# Designing a helical minibinder against a DUF6883 domain

A tyrosine on a strand near the target's C-terminus is the landmark of this site, with hydrophobic side chains on one side and a loop carrying asparagine and lysines on the other. The target is a DUF6883 domain-containing protein from Cyanobacteriota, possibly a single domain of it. All structures and binding effects reported here came from prediction, not measurement.

Target sequence: MKLPNGHLADLGNKIEEYSLNLNHQAGKNKAILFASKLGITLENAELLKQALKEAAINEDVIIQKTNEYGTHYNMKFWLQTEVGESLILAAWIIRSGETFPRLTNCYPVKK

Starting binder: DPEFEKFLSQIYEAFDNALDEGKSLEEAKKIKDDFVAKAKKLDFSEEELEEIDEVLESWLAIFKFMEEQQ

In silico complex, binder last:
Amino acid sequence: MKLPNGHLADLGNKIEEYSLNLNHQAGKNKAILFASKLGITLENAELLKQALKEAAINEDVIIQKTNEYGTHYNMKFWLQTEVGESLILAAWIIRSGETFPRLTNCYPVKK
Amino acid sequence: DPEFEKFLSQIYEAFDNALDEGKSLEEAKKIKDDFVAKAKKLDFSEEELEEIDEVLESWLAIFKFMEEQQ
Repeated sequence: MKLPNGHLADLGNKIEEYSLNLNHQAGKNKAILFASKLGITLENAELLKQALKEAAINEDVIIQKTNEYGTHYNMKFWLQTEVGESLILAAWIIRSGETFPRLTNCYPVKK
Repeated sequence: DPEFEKFLSQIYEAFDNALDEGKSLEEAKKIKDDFVAKAKKLDFSEEELEEIDEVLESWLAIFKFMEEQQ
């Protein structure tokens, strides 16, 4: 299935704060993987943001779970850059009372 | 809220390290349970509790996927 209302996906601040910040202990290992596998850092963060926005429209998802806070979706997609390629795991939520997906996490697979 | 932001940072750090160390989904579920117990002892708003749940469940999704790739 596709992510509902994927054209309205909200990435929030998760990319800059928790995915690409090498100076932040709360995600340093993830930031190292994005840099080493794909060449993605805070300096070119828009590359990852655009890939996630396109994936939100075009890629398949599965429902991980539905709870009192909303429906959680899991996504996987390939991302290729000039540096390399990786399978990307992305987690989304549509909160109870809202109609659009919010990015909750993303992670590049090591292999 | 500084207490809330610190709590989220602790969650991210714990799971990022656990994944890098190769911990299992079962171990990740224990980490989640510990954070849930800690959150109940703190005075977070319902909106803050919602975001805590989203972050915890997002990390379990990552661990589940990594286990399925083996």

The 70-residue binder met the target through helices 1 and 3. Each round mutated the parent sequence, meaning the best design up to that point, and was compared with it.

## Round 1

Glu5Leu and Leu19Val in helix 1, with Ile62Lys in helix 3, ranked far below the parent sequence. No reliable binding pose emerged. Binder Glu5 had been near the like-charged target Glu17, while Leu19 and Ile62 had both rested on target Tyr107. Putting a charge into that hydrophobic contact may have been costly, but the three mutations cannot be separated.

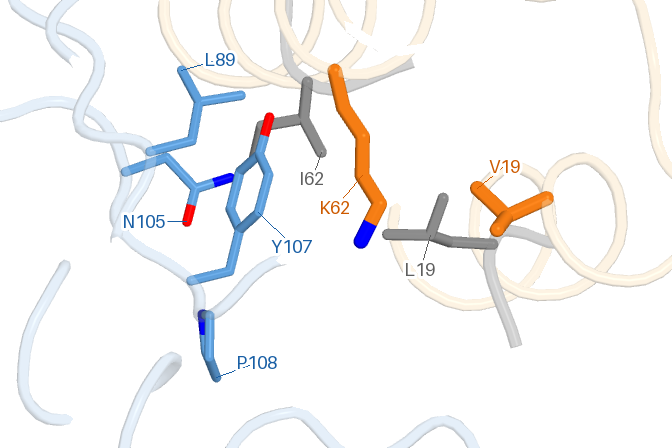
Ile62Lys and Leu19Val near target Leu89, Asn105 and Tyr107, with old side chains gray, new ones orange and target residues blue. Dashes in these pictures mark polar contacts in a single prediction; a bond that most other predictions lack is treated as absent in the text.

## Round 2

Asp16Asn, in helix 1, was predicted to bind much worse. The aspartate had hydrogen-bonded to the backbone of target Lys28, Asn29 and Lys30, and to the Asn29 side chain. Asparagine instead bonded to the backbone of target Ala26 and merely packed against Asn29, while binder Asn17 also lost its bond to Asn29. A carboxylate suits a cluster of backbone NH groups, where an amide's own hydrogens probably fit poorly.

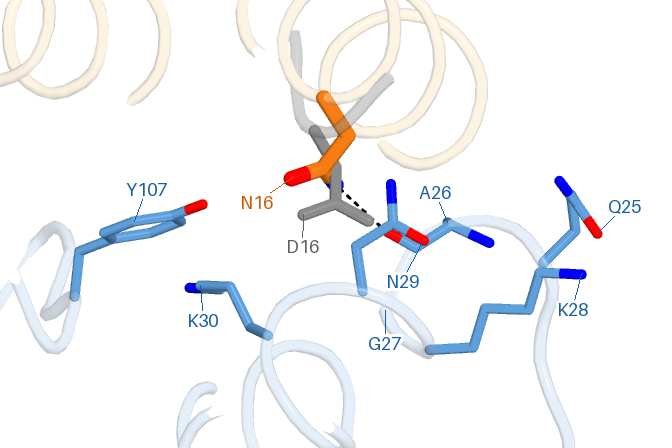
Asp16Asn beside target Ala26, Lys28, Asn29 and Lys30.

## Round 3

Asp20Glu, in helix 1, left predicted binding essentially unchanged and was not kept. The longer acid still lay against target Asn29 but gave up the salt bridge to target Lys110, suggesting that this bridge contributed little.

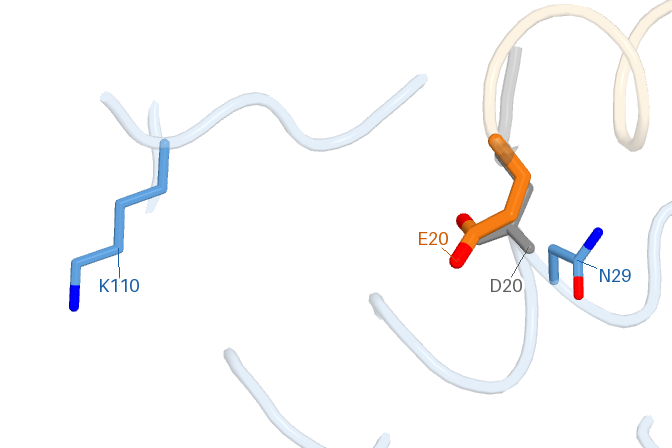
Asp20Glu with target Asn29 and Lys110.

## Round 4

Glu46Asp, Ser58Asn and Phe65Ser, all in helix 3, came out far behind in the prediction, and the binder could not be placed with confidence. Binder Glu46 had been near the like-charged target Glu68. Ser58 had fitted against target Thr104 and hydrogen-bonded to Asn105, and Phe65 had covered target Lys76, Leu87, Leu89 and Val109. Crowding at 58 and lost hydrophobic bulk at 65 are both plausible causes.

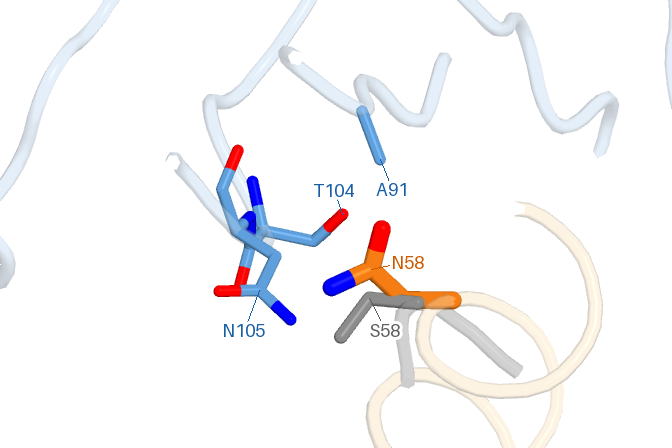
Ser58Asn next to target Ala91, Thr104 and Asn105.

## Round 5

Lys32Gln in helix 2, with Glu57Asp and Phe65His in helix 3, scored below the parent sequence. Gln32 removed a like-charge pairing with target Lys65. Asp57 kept the salt bridge to that lysine but lost the side-chain hydrogen bond to target Gln64. His65 bonded to target Lys76 and let go of Leu87. A polar ring may suit this largely hydrophobic patch poorly, though it was not tested alone.

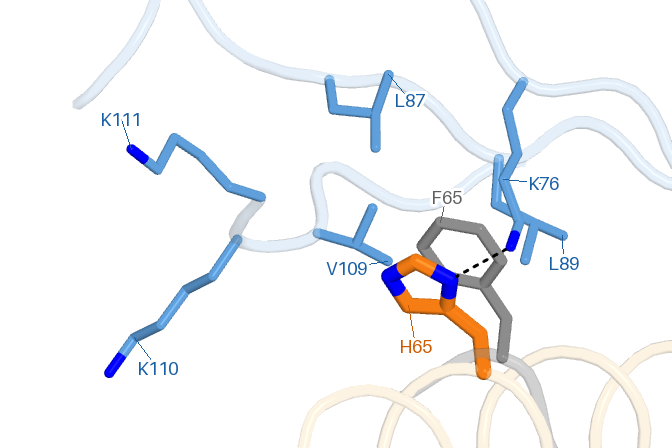
Phe65His among target Lys76, Leu87, Leu89 and Val109.

## Round 6

Leu8Met, in helix 1, ranked about level, so leucine stayed. Either side chain only grazed target Tyr18, leaving little for a more flexible one to gain.

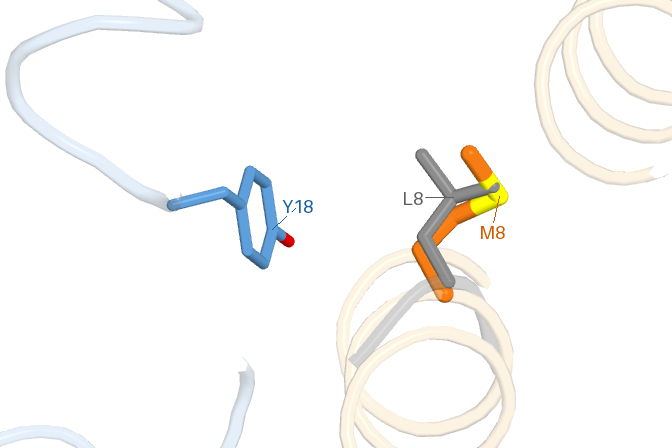
Leu8Met near target Tyr18.

## Round 7

Glu57Trp, in helix 3, improved predicted binding and entered the parent sequence. Tryptophan gave up the glutamate's salt bridge with target Lys65 and its side-chain hydrogen bond to Gln64. It kept the backbone bond to Gln64 and the packing against target Lys65 and His72. A broad indole lying along the lysine's hydrocarbon stem may be worth more than exposed polar pairs, which compete with water.

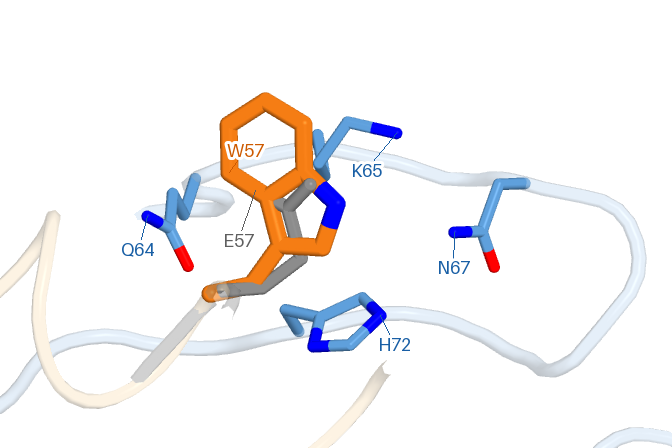
Glu57Trp with target Gln64, Lys65, Asn67 and His72.

## Round 8

With Glu54Lys, Trp59Tyr and Met66Gln in helix 3, predicted binding was sharply reduced. The model found no dependable pose. Binder Glu54 had formed a salt bridge with target Arg95, which a lysine would be expected to repel. Trp59 had packed against target Lys30 and Tyr107, and Met66 against Tyr107, Val109 and Lys110, and both replacements were more polar. Any of the three could have contributed.

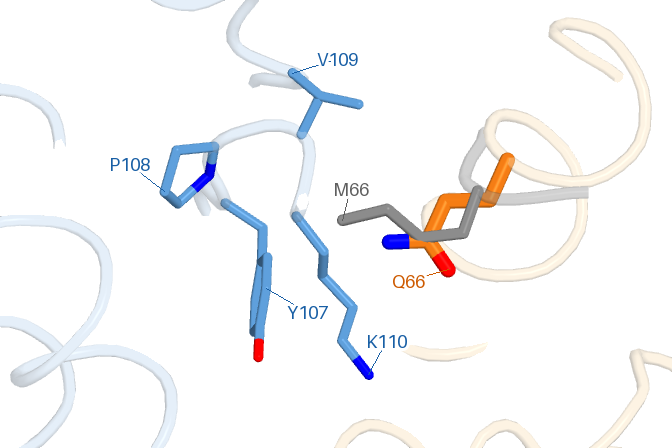
Met66Gln, laid onto the earlier design's pose, near target Tyr107, Val109 and Lys110.

## Round 9

Glu50Gln, in helix 3, came out ahead in the prediction and was carried forward. Glutamine lost the salt bridge to target Arg95 but still packed against it and target Tyr69, and added a hydrogen bond to the Tyr69 backbone. Binder Asp53 also gained a bond to target His72. An amide can donate to a backbone carbonyl, as a carboxylate cannot, and binder Glu54 was already paired with the arginine, which may explain the result.

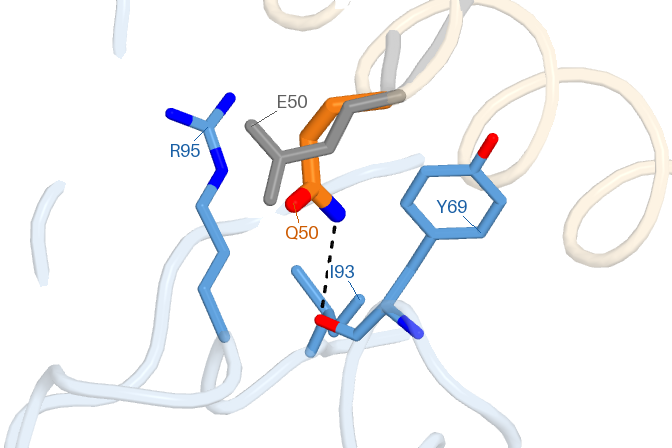
Glu50Gln beside target Tyr69, Ile93 and Arg95.

## Round 10

Phe65Tyr, in helix 3, ranked lower. The ring touched the same target residues as before: Lys76, Leu87, Leu89 and Val109. Elsewhere, binder Leu19 and Met66 lost contact with target Lys110, and Asp16 lost a hydrogen bond to target Tyr107. The added hydroxyl may have been awkward in this hydrophobic patch and nudged the binder.

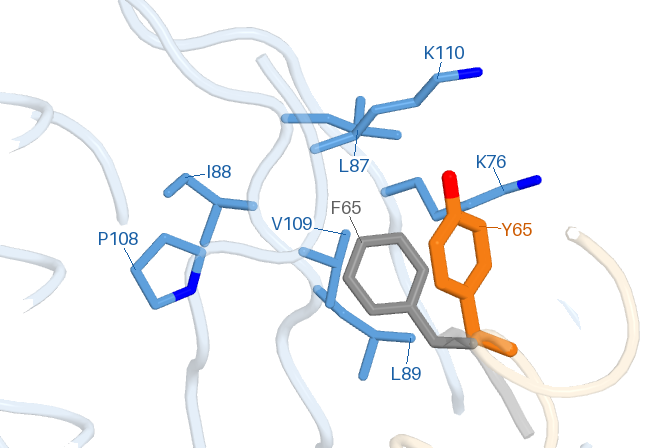
Phe65Tyr among target Lys76, Leu87, Leu89 and Val109.

## Round 11

Tyr12Met in helix 1, with Glu46Arg and Leu49Lys in helix 3, was predicted to bind worse. Met12 kept target Tyr18 and Ala26 but lost Lys14, and binder Asp16 lost contacts with target Gly27 and Lys28. Positions 46 and 49 had only brushed target Tyr69; Lys49 now packed against it, while Arg46 had no lasting partner. The aromatic ring at 12 may have helped seat helix 1, though this round did not isolate it.

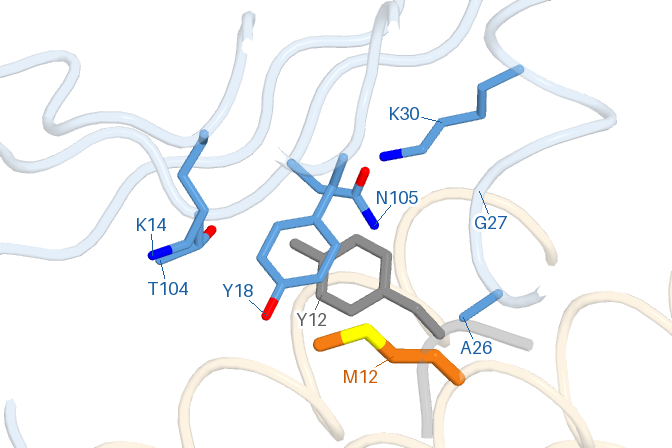
Tyr12Met with target Lys14, Tyr18 and Ala26.

## Round 12

Leu19Met in helix 1, with Phe65Met and Gln69Leu in helix 3, scored above the parent sequence, and all three were adopted. Met19 stayed on target Tyr107 but left Lys110. Met65 kept target Lys76 and Leu89 and moved from Leu87 and Val109 to Asn74 and Met75. Leu69 covered the vacated pair and Lys76, where glutamine had reached only Val109. Binder Ile62 and Met66 also gained target Leu89, although Gln50 lost its bond to target Tyr69. Wider hydrophobic coverage probably helped, but the credit belongs to the set.

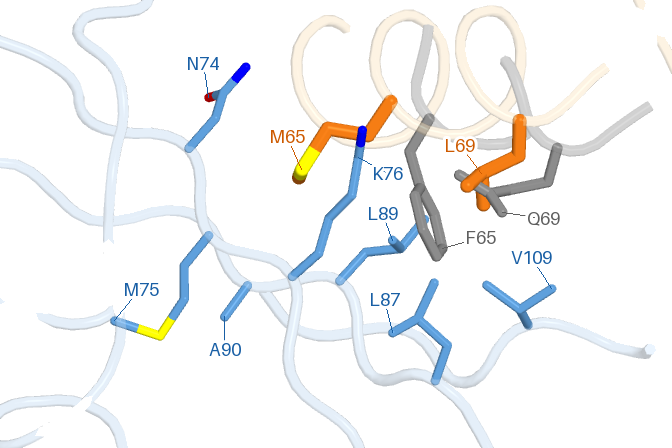
Phe65Met and Gln69Leu against target Asn74, Lys76, Leu87, Leu89 and Val109.

## Round 13

Asp16Gly in helix 1, with Gln50Met and Leu60Ile in helix 3, ranked about the same and was not retained. Gly16 had only a backbone hydrogen bond to target Asn29, and binder Asp20 picked up a bond to that residue. Met50 packed against target Arg95 as well as Tyr69, and position 60 remained at the fringe of target Gln64.

The contacts do not fully explain why losing Asp16 cost so little after round 2. Perhaps no side chain is less harmful than a mismatched amide, or the other mutations compensated.

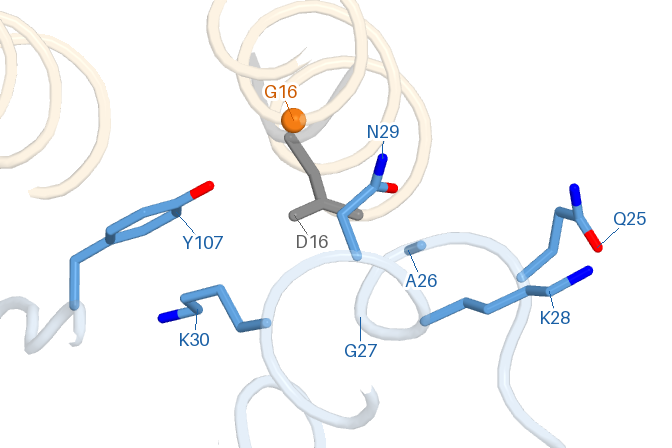
Asp16Gly beside target Gly27, Lys28, Asn29 and Lys30.

## Round 14

Gln50Phe, Glu51Arg and Glu54Asp, all in helix 3, came out behind in the prediction. Phe50 added packing against target Arg95, and Asp54 kept the salt bridge to it. Arg51 lost the glutamate's salt bridge to target Lys14, and binder Asp53 lost its bond to target Asn67. Reversing a charge next to basic target residues is a plausible but unproven cause.

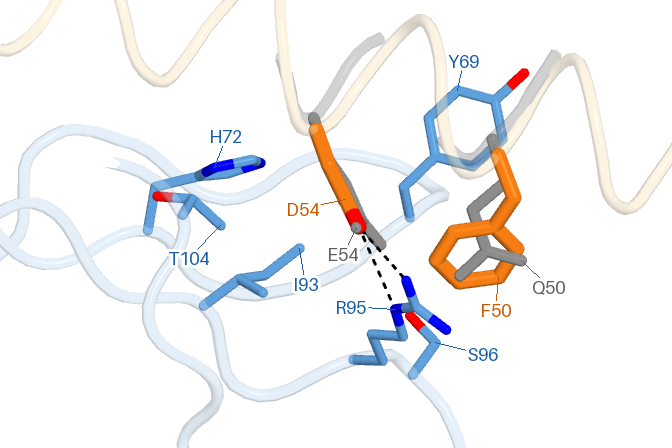
Glu54Asp and Gln50Phe near target Tyr69, Ile93 and Arg95.

## Round 15

Glu68Leu, near the end of helix 3, made no clear difference to predicted binding and was dropped. The salt bridge to target Lys76 disappeared, leucine found no stable partner, and binder Met65 and Leu69 also lost touch with that lysine. These contacts at the rim appeared dispensable.

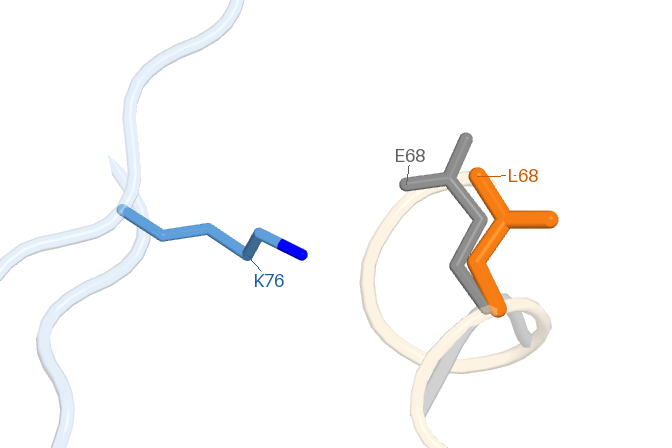
Glu68Leu with target Lys76.

## Round 16

Leu60Ser, in helix 3, scored level with the parent sequence, which stood. Both residues scarcely reached target Gln64. Elsewhere, binder Ser9 gained a hydrogen bond to target Tyr18 and Met66 lost target Leu89. Position 60 seemed to matter little to the interface.

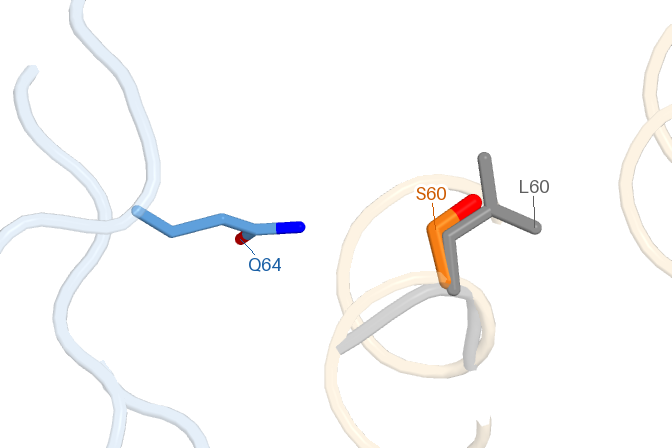
Leu60Ser near target Gln64.

## Round 17

For Ile62Val, in helix 3, predicted binding was about unchanged, and isoleucine remained. Valine no longer reached target Leu89 but held Asn105 and Tyr107, so a smaller branched hydrophobic residue apparently sufficed.

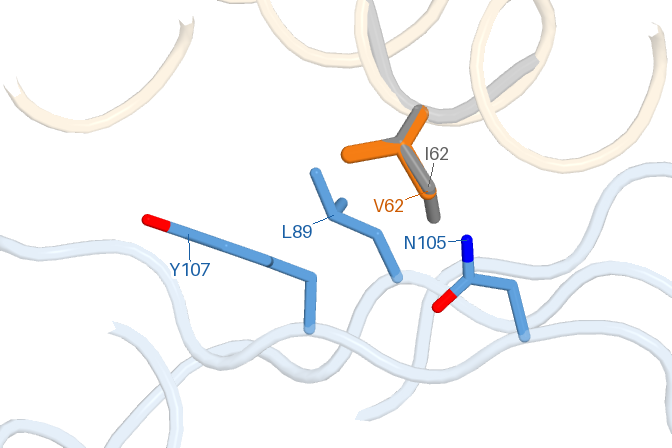
Ile62Val with target Leu89, Asn105 and Tyr107.

## Round 18

Leu8Ile, in helix 1, ranked neither higher nor lower and was set aside. Isoleucine packed against target Tyr18, where leucine had only skimmed it and Lys14. As with methionine, exchanging hydrophobic residues at this edge had little effect.

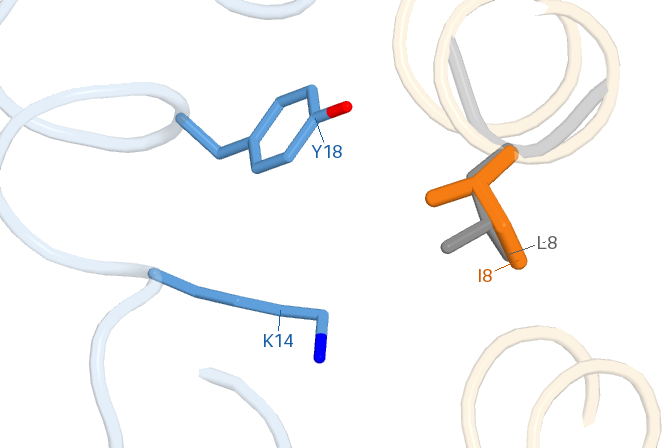
Leu8Ile near target Lys14 and Tyr18.

## Round 19

Leu49Lys, in helix 3, finished even with the parent sequence in the prediction and was not kept. Like leucine, lysine made only glancing contact with target Tyr69, while binder Gln50 gained target Arg95 and Trp59 gained Asn105. Although the parent sequence had since changed, this suggests that the loss in round 11 came from Tyr12Met, Glu46Arg or the combination.

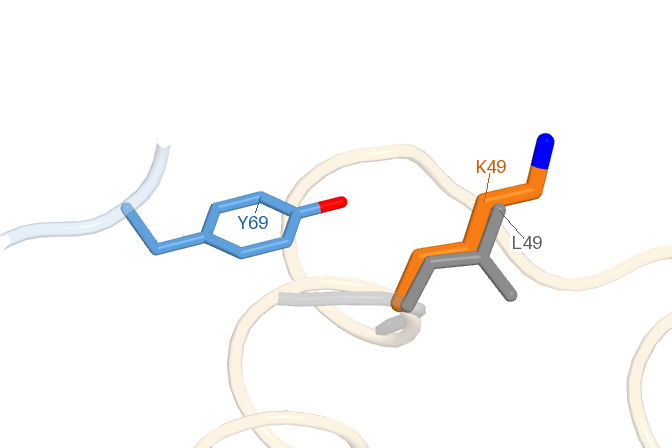
Leu49Lys near target Tyr69.

## The best design

The design from round 12 was the best overall, carrying Leu19Met, Glu50Gln, Glu57Trp, Phe65Met and Gln69Leu. It ranked far above the starting binder, and its interface was predicted with confidence.

Final binder: DPEFEKFLSQIYEAFDNAMDEGKSLEEAKKIKDDFVAKAKKLDFSEEELQEIDEVLWSWLAIFKMMEELQ

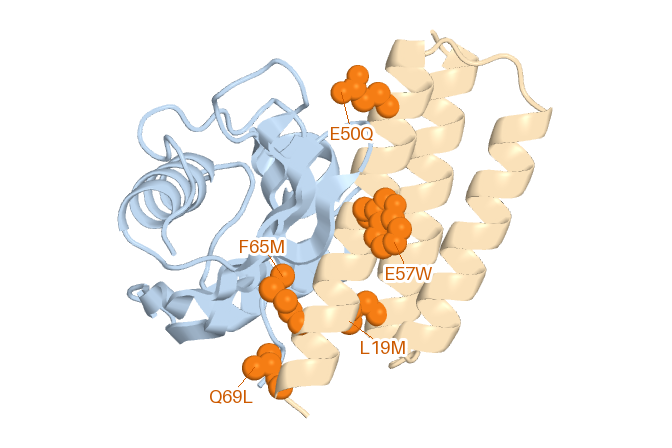
The whole final complex, with the target pale blue, the binder pale orange and side chains that differ from the start as orange spheres.

## What this target wants

The predictions favor a continuous hydrophobic surface over target Tyr107, Leu89, Leu87 and Val109. Binder Met19, Trp59, Ile62, Met65, Met66 and Leu69 supplied it, and valine also served at 62. Every variant with a more polar residue at 59, 62, 65 or 66 ranked lower, although only Phe65Tyr was tested alone.

Along helix 3, the clearest single preferences were tryptophan at 57, against target Lys65, and glutamine at 50, against target Tyr69. Both replaced salt bridges. At 16, facing the target's Lys28 to Lys30 backbone, the predictions favor aspartate strongly over asparagine, though glycine was tolerated alongside other mutations.

Evidence from combined mutations only also favors keeping an aromatic residue at 12, a small serine at 58, and acids at 51 and 54 opposite target Lys14 and Arg95, where positive charges are best avoided. Binder positions 8, 20, 49, 60 and 68 accepted the substitutions tried alone with little predicted effect.